# Mutations in an antibody Fv modelled against toxin HicA

A tyrosine projects from a helix of toxin HicA, from Bacillota, and forms a hydrophobic patch with neighbouring alanines and a leucine of the adjacent strand. Arginine and lysine side chains surround this site. All structures and binding effects described here are computed predictions, and none is measured in the laboratory.

Target sequence: MSQWAKLLARIHNNPKTVTFDELDNILQRAGYERRQPRSGSSHYVYTKGTRILTVPKHSPYVKESYVKAALRVLEEEGNES

Starting Fv: VH: EVQLVQSGAEVKKPGASVKVSCKASGYTFTDYYIHWVRQAPGQGLEWIGYIDADDGETTYRRKFQGRVTMTADTSTSTVYMELSSLRSEDTAVYYCARTDNPLLPLGGFAYWGQGTLVTVSS VL: DVQVTQSPSSLSASVGDRVTITCRSSQSIDDGDGYITLSWYLHKPGKAPQLLIYETKRLDSGVPDRFSGSGSGTDFTLTISSLQPEDFATYYCQQSDITSITFGQGTKVEIK

Backbone model:
Amino acid sequence: MSQWAKLLARIHNNPKTVTFDELDNILQRAGYERRQPRSGSSHYVYTKGTRILTVPKHSPYVKESYVKAALRVLEEEGNES
Amino acid sequence: EVQLVQSGAEVKKPGASVKVSCKASGYTFTDYYIHWVRQAPGQGLEWIGYIDADDGETTYRRKFQGRVTMTADTSTSTVYMELSSLRSEDTAVYYCARTDNPLLPLGGFAYWGQGTLVTVSS
Amino acid sequence: DVQVTQSPSSLSASVGDRVTITCRSSQSIDDGDGYITLSWYLHKPGKAPQLLIYETKRLDSGVPDRFSGSGSGTDFTLTISSLQPEDFATYYCQQSDITSITFGQGTKVEIK
């Protein structure tokens, strides 16, 4: 099982304990480009084609709702072709 | 079922303030942004700003900067928008709105409140 | 500020007609910043706006497939392939980035 597949499986099973770096890795490997936050923002912007995602950087973990929403977006992309 | 229920219509004098509430239900309140949009009579839609219900972070359209304040009360799942120094051109229907996905705060407002008419007249 | 212009401002059409509404942005959605999205709404008096399309071409849940969106760069199109009686309304495009959301001025679709 690839490192990517292991990370996805862990996130699906444990969405409450996902770090920002882990979610960032998933999104960038899915083809999203990370943009620097604008001055004063805690939100990182990710772009792929016309899709724009924003993710607040929190410590130690990203909120579960953002993790689940990111997984939903990635599933939708897998179904679009 | 996601619902956004707004406070009732208001009549105000020029120079006063108005505070409109938007009570959310059917979802985890702190997971989403709430936007405010208004429509003056005979005019199009105008975006005012948004609030992150989790940490209270706000972004306001430049036109409203200094006159608008948005707050969130997590204990009641309610967002408030206060507009001060009211003028007759602020007469409008005010809507709160939410996207379907917390990662997509920028657009695609799938859920809207019923609207609140604010009338500013001397 | 980004300007968003719809064309036409109004049109008259009959049930069954193909209707095309355009939205032009003063700033490219394909800009290297990548922060810009585009959505379409239907709005009837006394009701809240209804989302039709988000991210240029994606239909919102429950929206009939006679609605379609397309475009890139600065030019975007909403198409209604066969106009129905419930489609007489005002249509708005919405261009968004993280700091700014701009609606077009609206296009009123009226019965001919």

Binder residues carry the prefix H: (heavy chain) or L: (light chain), and target residues have no prefix. Numbering is sequential along each chain and follows no antibody scheme. Each trial mutates the template, the best design so far, and is compared with it.

In the starting model, CDR-H3 lies across the patch and the strand, CDR-H1 and CDR-H2 reach Lys63, and the light chain meets Arg35, Arg38 and Arg51.

Trial 1. Predicted affinity with leucine in place of L:Ile36 turns out about the same. Both isomers only graze Ile52 from this CDR-L1 position. Nearby, L:Tyr35 gains contact with Thr47, while the backbone of L:Gly32 loses its hydrogen bond to Arg35. The starting design remains the template.

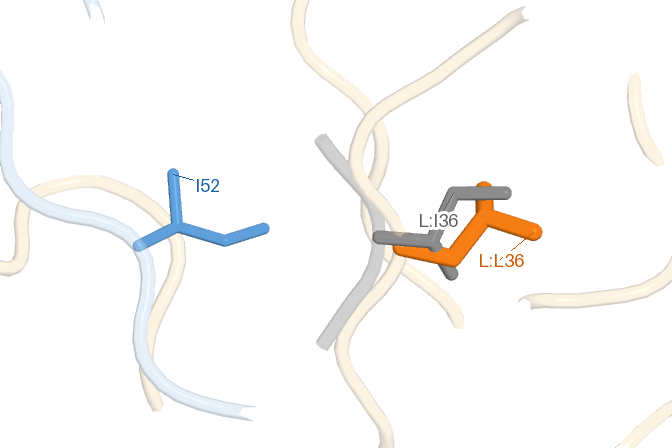
Leucine in place of L:Ile36 beside Ile52, with the old side chain gray, the new one orange and the target residue blue. In every panel, a dashed line is a polar contact in that particular model; the description keeps to bonds found in a majority of the models.

Trial 2. Alanine in place of H:Leu103 is predicted to weaken binding. This CDR-H3 leucine rests against Leu53, Tyr66, Ala69 and Ala70, and its backbone hydrogen-bonds to that of Thr54. The variant cannot be placed reliably on the target and is dropped. A methyl group is probably too small to cover the patch.

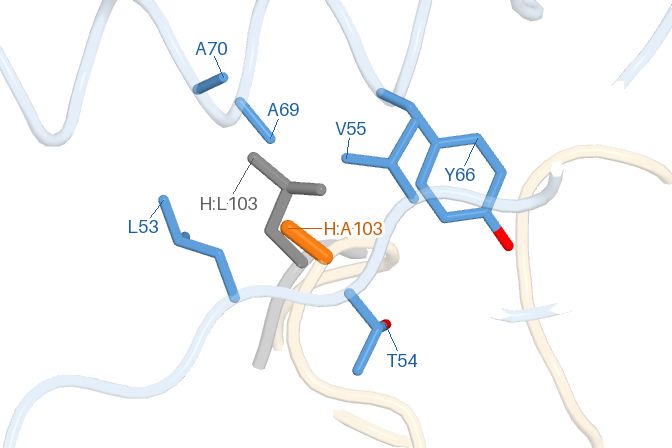
Alanine in place of H:Leu103, with Leu53, Thr54, Val55, Tyr66, Ala69 and Ala70.

Trial 3. Methionine in place of L:Ile36 moves computed binding in neither direction. The flexible side chain brushes Thr50 as well as Ile52 but settles against neither. Elsewhere, H:Asp52 gains a hydrogen bond to His43 and L:Tyr35 meets Thr47, while H:Asp54 loses its packing against Lys63. The template is unchanged.

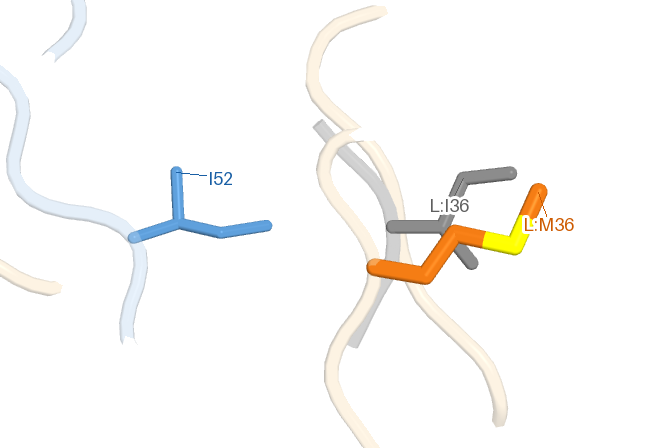
Methionine in place of L:Ile36, beside Ile52.

Trial 4. With isoleucine in place of H:Gly107, the Fv is expected to grip the target better. The CDR-H3 glycine has no persistent contact, and the isoleucine just reaches Ile52. Hydrogen bonds appear from the H:Asp31 backbone to Tyr66, H:Asp52 to His43 and H:Asp54 to His58. The bond from H:Tyr33 to His43 disappears, as does some packing against Ser65 and Lys63. The branched side chain may restrain the loop and adjust how the heavy chain sits. This variant becomes the template.

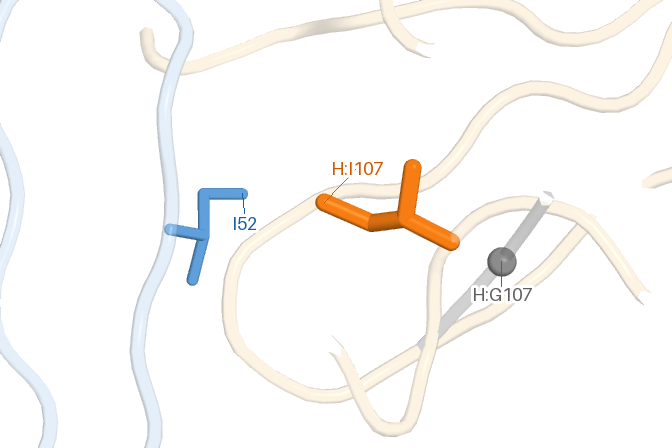
Isoleucine in place of H:Gly107, beside Ile52.

Trial 5. For lysine in place of H:Leu104, the predicted verdict is improved binding. The lysine keeps this CDR-H3 position against Leu53, although it brings a positive charge near Arg51. L:Tyr35 and L:Thr37 gain hydrogen bonds to the backbones of Gly49 and Thr50, respectively. The H:Asp31 bond to Tyr66 is lost, along with packing against His43 and Arg35. The new light-chain bonds may outweigh these costs, but the contacts do not settle the cause. The mutation is carried forward.

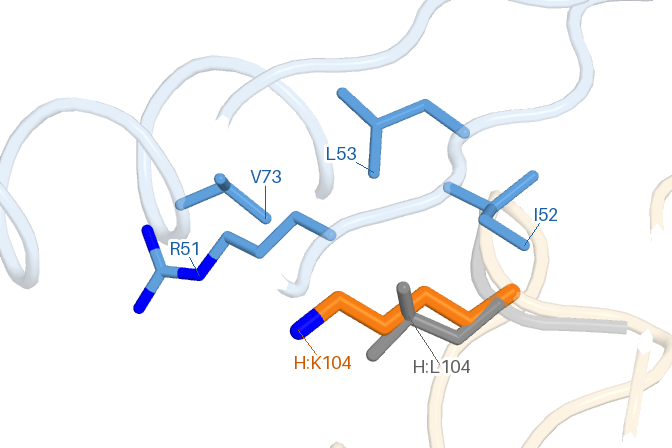
Lysine in place of H:Leu104, with Arg51, Ile52, Leu53 and Val73.

Trial 6. Modelled affinity with proline in place of L:Glu55 turns out far lower. The CDR-L2 glutamate lies against Thr50 and Arg51 and forms a salt bridge with the latter. No dependable complex emerges for the variant, which is discarded. Losing an acidic group beside this basic stretch is a likely cause, and proline may also distort the loop.

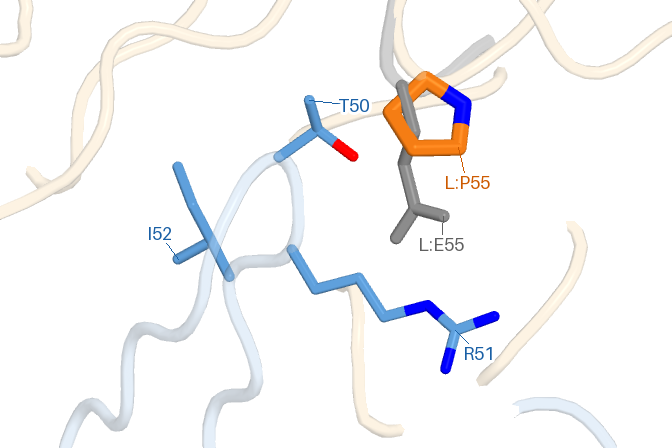
Proline in place of L:Glu55, laid onto the template's pose, with Thr50, Arg51 and Ile52.

Trial 7. In the computational screen, alanine in place of H:Pro102 weakens binding. The CDR-H3 proline contacts both Tyr66 and Ala69 on the helix, whereas alanine retains only Tyr66. The ring probably supplies both nonpolar surface and rigidity next to H:Leu103. The template keeps its proline.

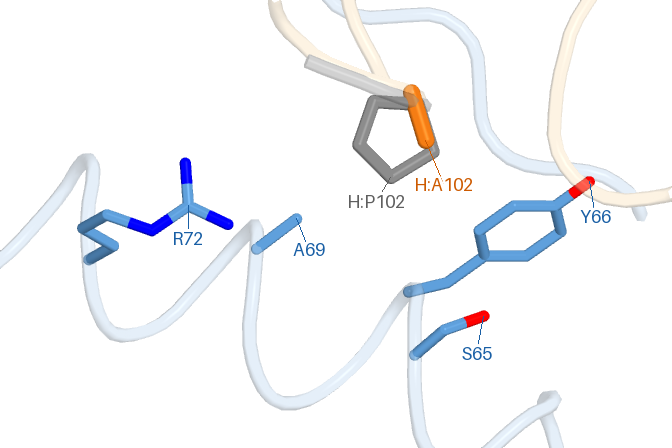
Alanine in place of H:Pro102, with Ser65, Tyr66, Ala69 and Arg72.

Trial 8. Lysine in place of H:Tyr33 leaves predicted binding roughly level. Although this CDR-H1 tyrosine hydrogen-bonds to His43 in the starting design, it only skims that residue in the current template, and lysine does the same. There seems to be little interaction left to lose. The mutation is not adopted.

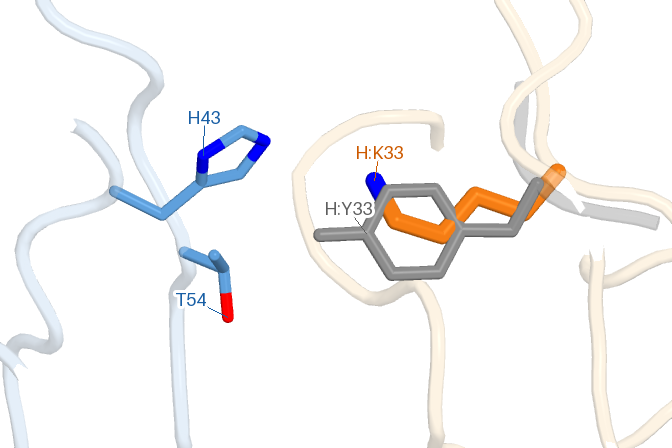
Lysine in place of H:Tyr33, with His43 and Thr54.

Trial 9. With tryptophan in place of H:Asn101, the modelled Fv grips the target far worse. The CDR-H3 asparagine makes only glancing contact with Ala69, Arg72 and Val73, yet the variant has no reliable binding arrangement. Those slight contacts do not explain the loss, though an indole might crowd the helix or alter the loop's shape. Asparagine is retained.

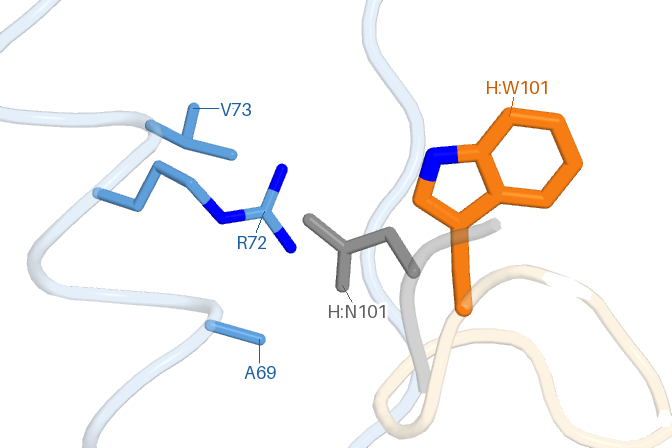
Tryptophan in place of H:Asn101, with Ala69, Arg72 and Val73.

Trial 10. For leucine in place of L:Glu55, the computed verdict is greatly worsened binding. Leucine could in principle lie against Thr50 and Arg51, but it cannot form the salt bridge, and the variant's position on the target is uncertain. Since leucine lacks proline's backbone restrictions, their shared outcome points to the missing carboxylate. Glutamate stays.

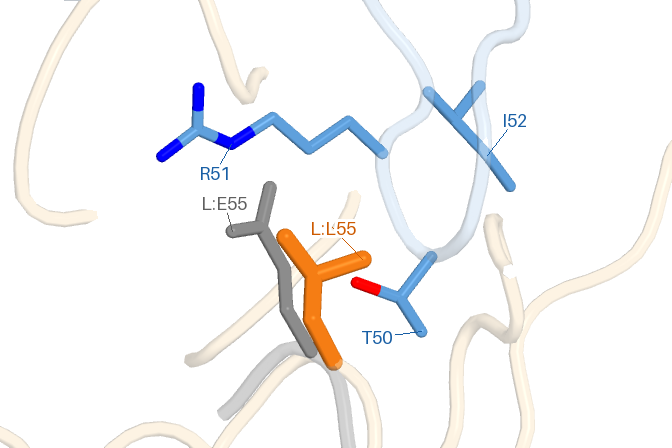
Leucine in place of L:Glu55, laid onto the template's pose, with Thr50, Arg51 and Ile52.

Trial 11. Predicted affinity with tyrosine in place of H:Leu106 turns out far higher. In the template this CDR-H3 leucine has no lasting contact, and the tyrosine only brushes Ile52 and Thr54. However, H:Lys104 and L:Glu55 both gain hydrogen bonds to the Ile52 backbone, the H:Asp100 backbone bonds to Arg72, and the charge of H:Lys104 no longer sits near Arg51. The bonds from L:Tyr35 and L:Thr37 gained in trial 5 are lost. The benefit appears indirect, perhaps because the ring reseats the loop along the strand. This variant becomes the template.

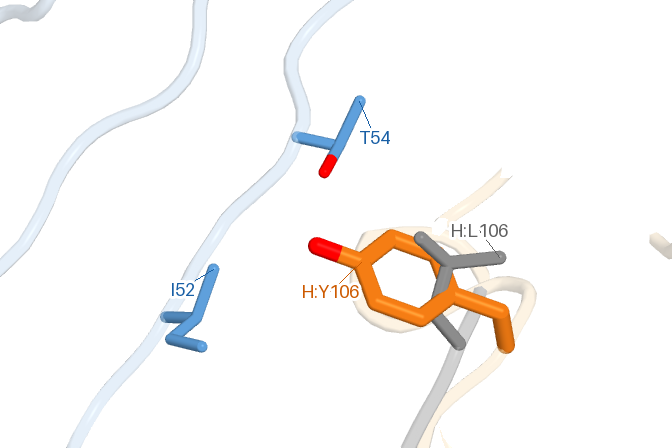
Tyrosine in place of H:Leu106, with Ile52 and Thr54.

Trial 12. Aspartate in place of H:Ile107 is predicted to weaken binding sharply. The isoleucine now sits against Ile52, a contact that aspartate does not sustain. Although L:Thr37 gains contact with Ile52, H:Lys104 loses its bond to that residue's backbone and again lies near Arg51. A short, charged group appears ill suited to this nonpolar neighbour, so the template stands.

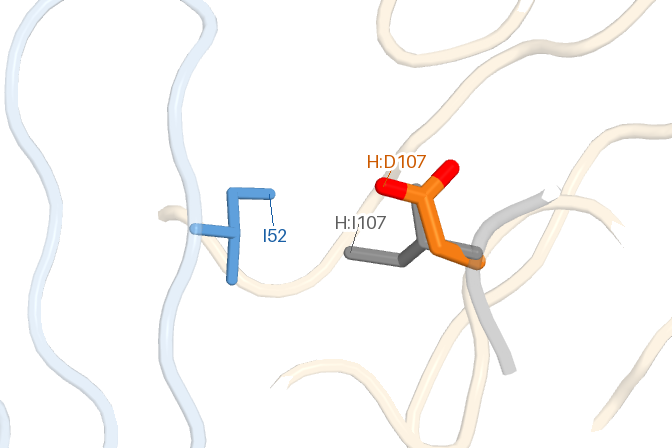
Aspartate in place of H:Ile107, beside Ile52.

Trial 13. Leucine in place of L:Ile36, now in the current template, shifts computed binding neither up nor down to any clear degree. As in trial 1, either side chain makes only marginal contact with Ile52, consistent with a peripheral position. The mutation is not kept.

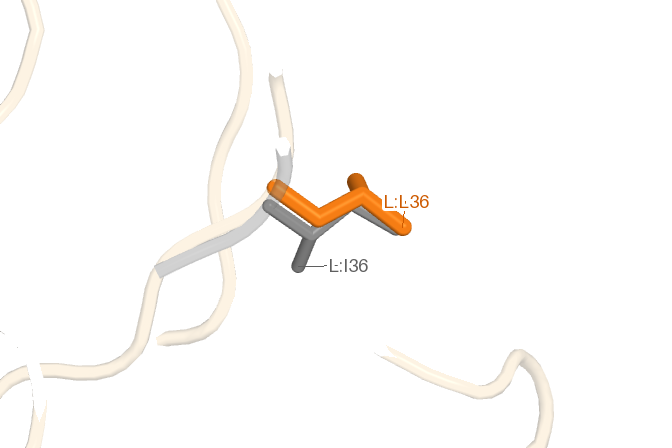
Leucine in place of L:Ile36, with no target residue close enough to be drawn.

Trial 14. With phenylalanine in place of H:Ile107, the Fv is expected to hold the target much less well. The ring still lies against Ile52, and H:Tyr106 gains packing against Thr54. However, the hydrogen bonds from H:Lys104 to Ile52 and from the H:Asp100 backbone to Arg72 vanish, and the lysine approaches Arg51. Hydrophobicity alone seems insufficient, as the larger, flat side chain may displace the loop. Isoleucine is retained.

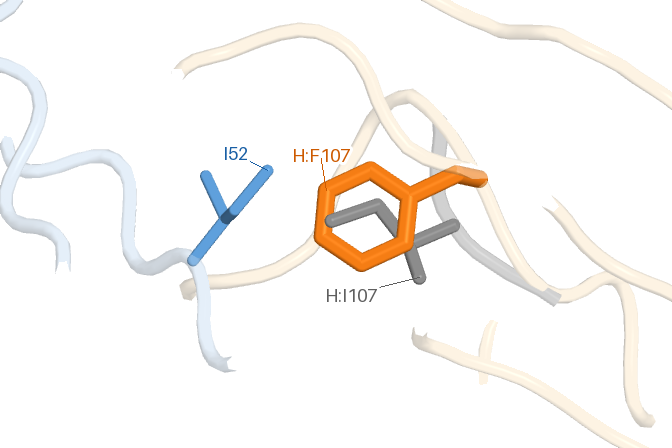
Phenylalanine in place of H:Ile107, beside Ile52.

Trial 15. For serine in place of H:Ile107, the modelled verdict is much poorer binding. Serine gives up the contact with Ile52, and H:Lys104 again loses its hydrogen bond, while L:Thr56 gains contact with Thr50. Aspartate, phenylalanine and serine all cost that same bond, suggesting that isoleucine's size and shape help to position the lysine. The variant is set aside.

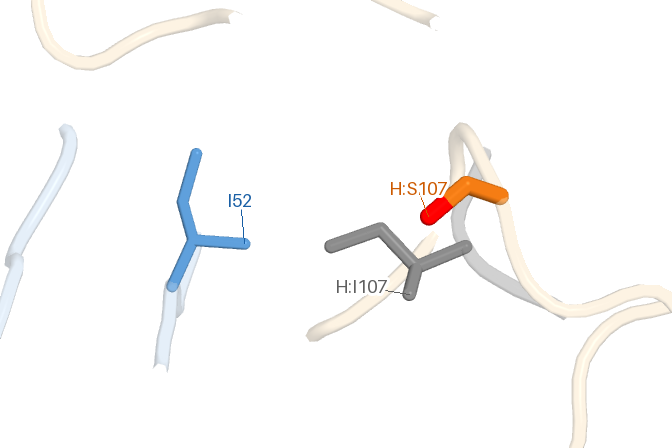
Serine in place of H:Ile107, beside Ile52.

Trial 16. Computed affinity with tryptophan in place of H:Leu103 turns out far lower. The leucine nestles among Leu53, Val55, Tyr66, Ala69 and Ala70 while pairing its backbone with that of Thr54. The variant yields no trustworthy complex and is dropped. Together with trial 2, this suggests a pocket that alanine underfills and tryptophan overfills.

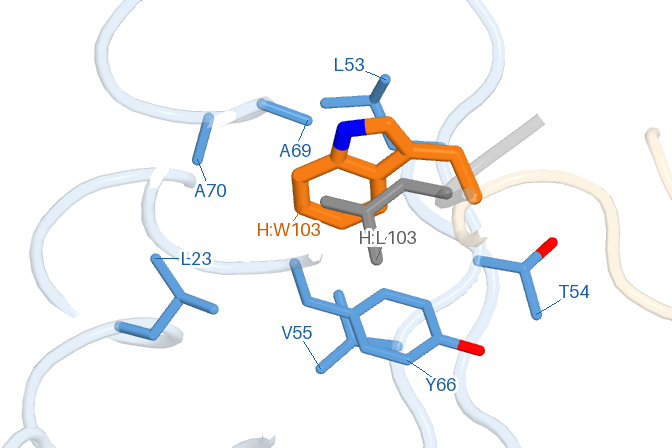
Tryptophan in place of H:Leu103, with Leu23, Leu53, Thr54, Val55, Tyr66, Ala69 and Ala70.

The best design overall is the template from trial 11, which is predicted to bind far better than the starting Fv. It carries lysine in place of H:Leu104, tyrosine in place of H:Leu106 and isoleucine in place of H:Gly107, all in CDR-H3, and its interface is modelled with confidence.

Final Fv: VH: EVQLVQSGAEVKKPGASVKVSCKASGYTFTDYYIHWVRQAPGQGLEWIGYIDADDGETTYRRKFQGRVTMTADTSTSTVYMELSSLRSEDTAVYYCARTDNPLKPYIGFAYWGQGTLVTVSS VL: DVQVTQSPSSLSASVGDRVTITCRSSQSIDDGDGYITLSWYLHKPGKAPQLLIYETKRLDSGVPDRFSGSGSGTDFTLTISSLQPEDFATYYCQQSDITSITFGQGTKVEIK

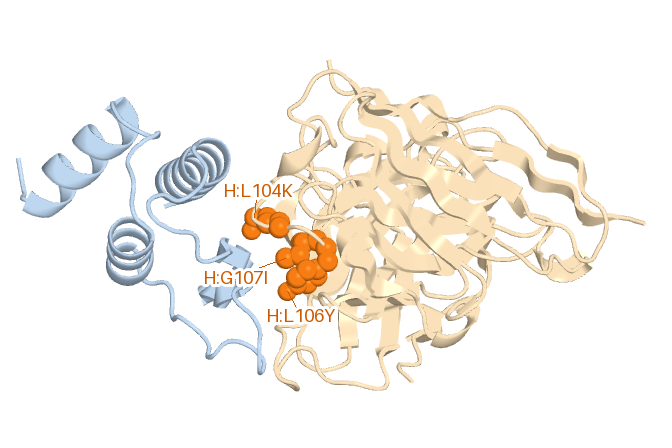
The whole final complex, with the target pale blue, the binder pale orange and the side chains that differ from the start as orange spheres.

The predictions favor a CDR-H3 that fits closely against HicA's helix and strand. This means leucine at H:103 in the hydrophobic pocket, proline at H:102 against Tyr66 and Ala69, and a branched aliphatic side chain, isoleucine, at H:107 against Ile52. Lysine at H:104 contacts Leu53 and, with tyrosine present at H:106, bonds to the strand's backbone.

Around this core, the models favor glutamate at L:55, which in the final design lies against Thr50 and Arg51 and bonds to the Ile52 backbone, without its earlier salt bridge. Aspartates pair with the basic rim (H:Asp31 and H:Asp54 with Lys63, H:Asp100 with Arg72, L:Asp97 with Arg38), although no trial tests them. The mutations tried at L:36 and H:33 make little difference. The predictions argue against alanine or tryptophan at H:103, alanine at H:102, tryptophan at H:101, nonpolar replacements at L:55, and small, acidic or aromatic residues at H:107.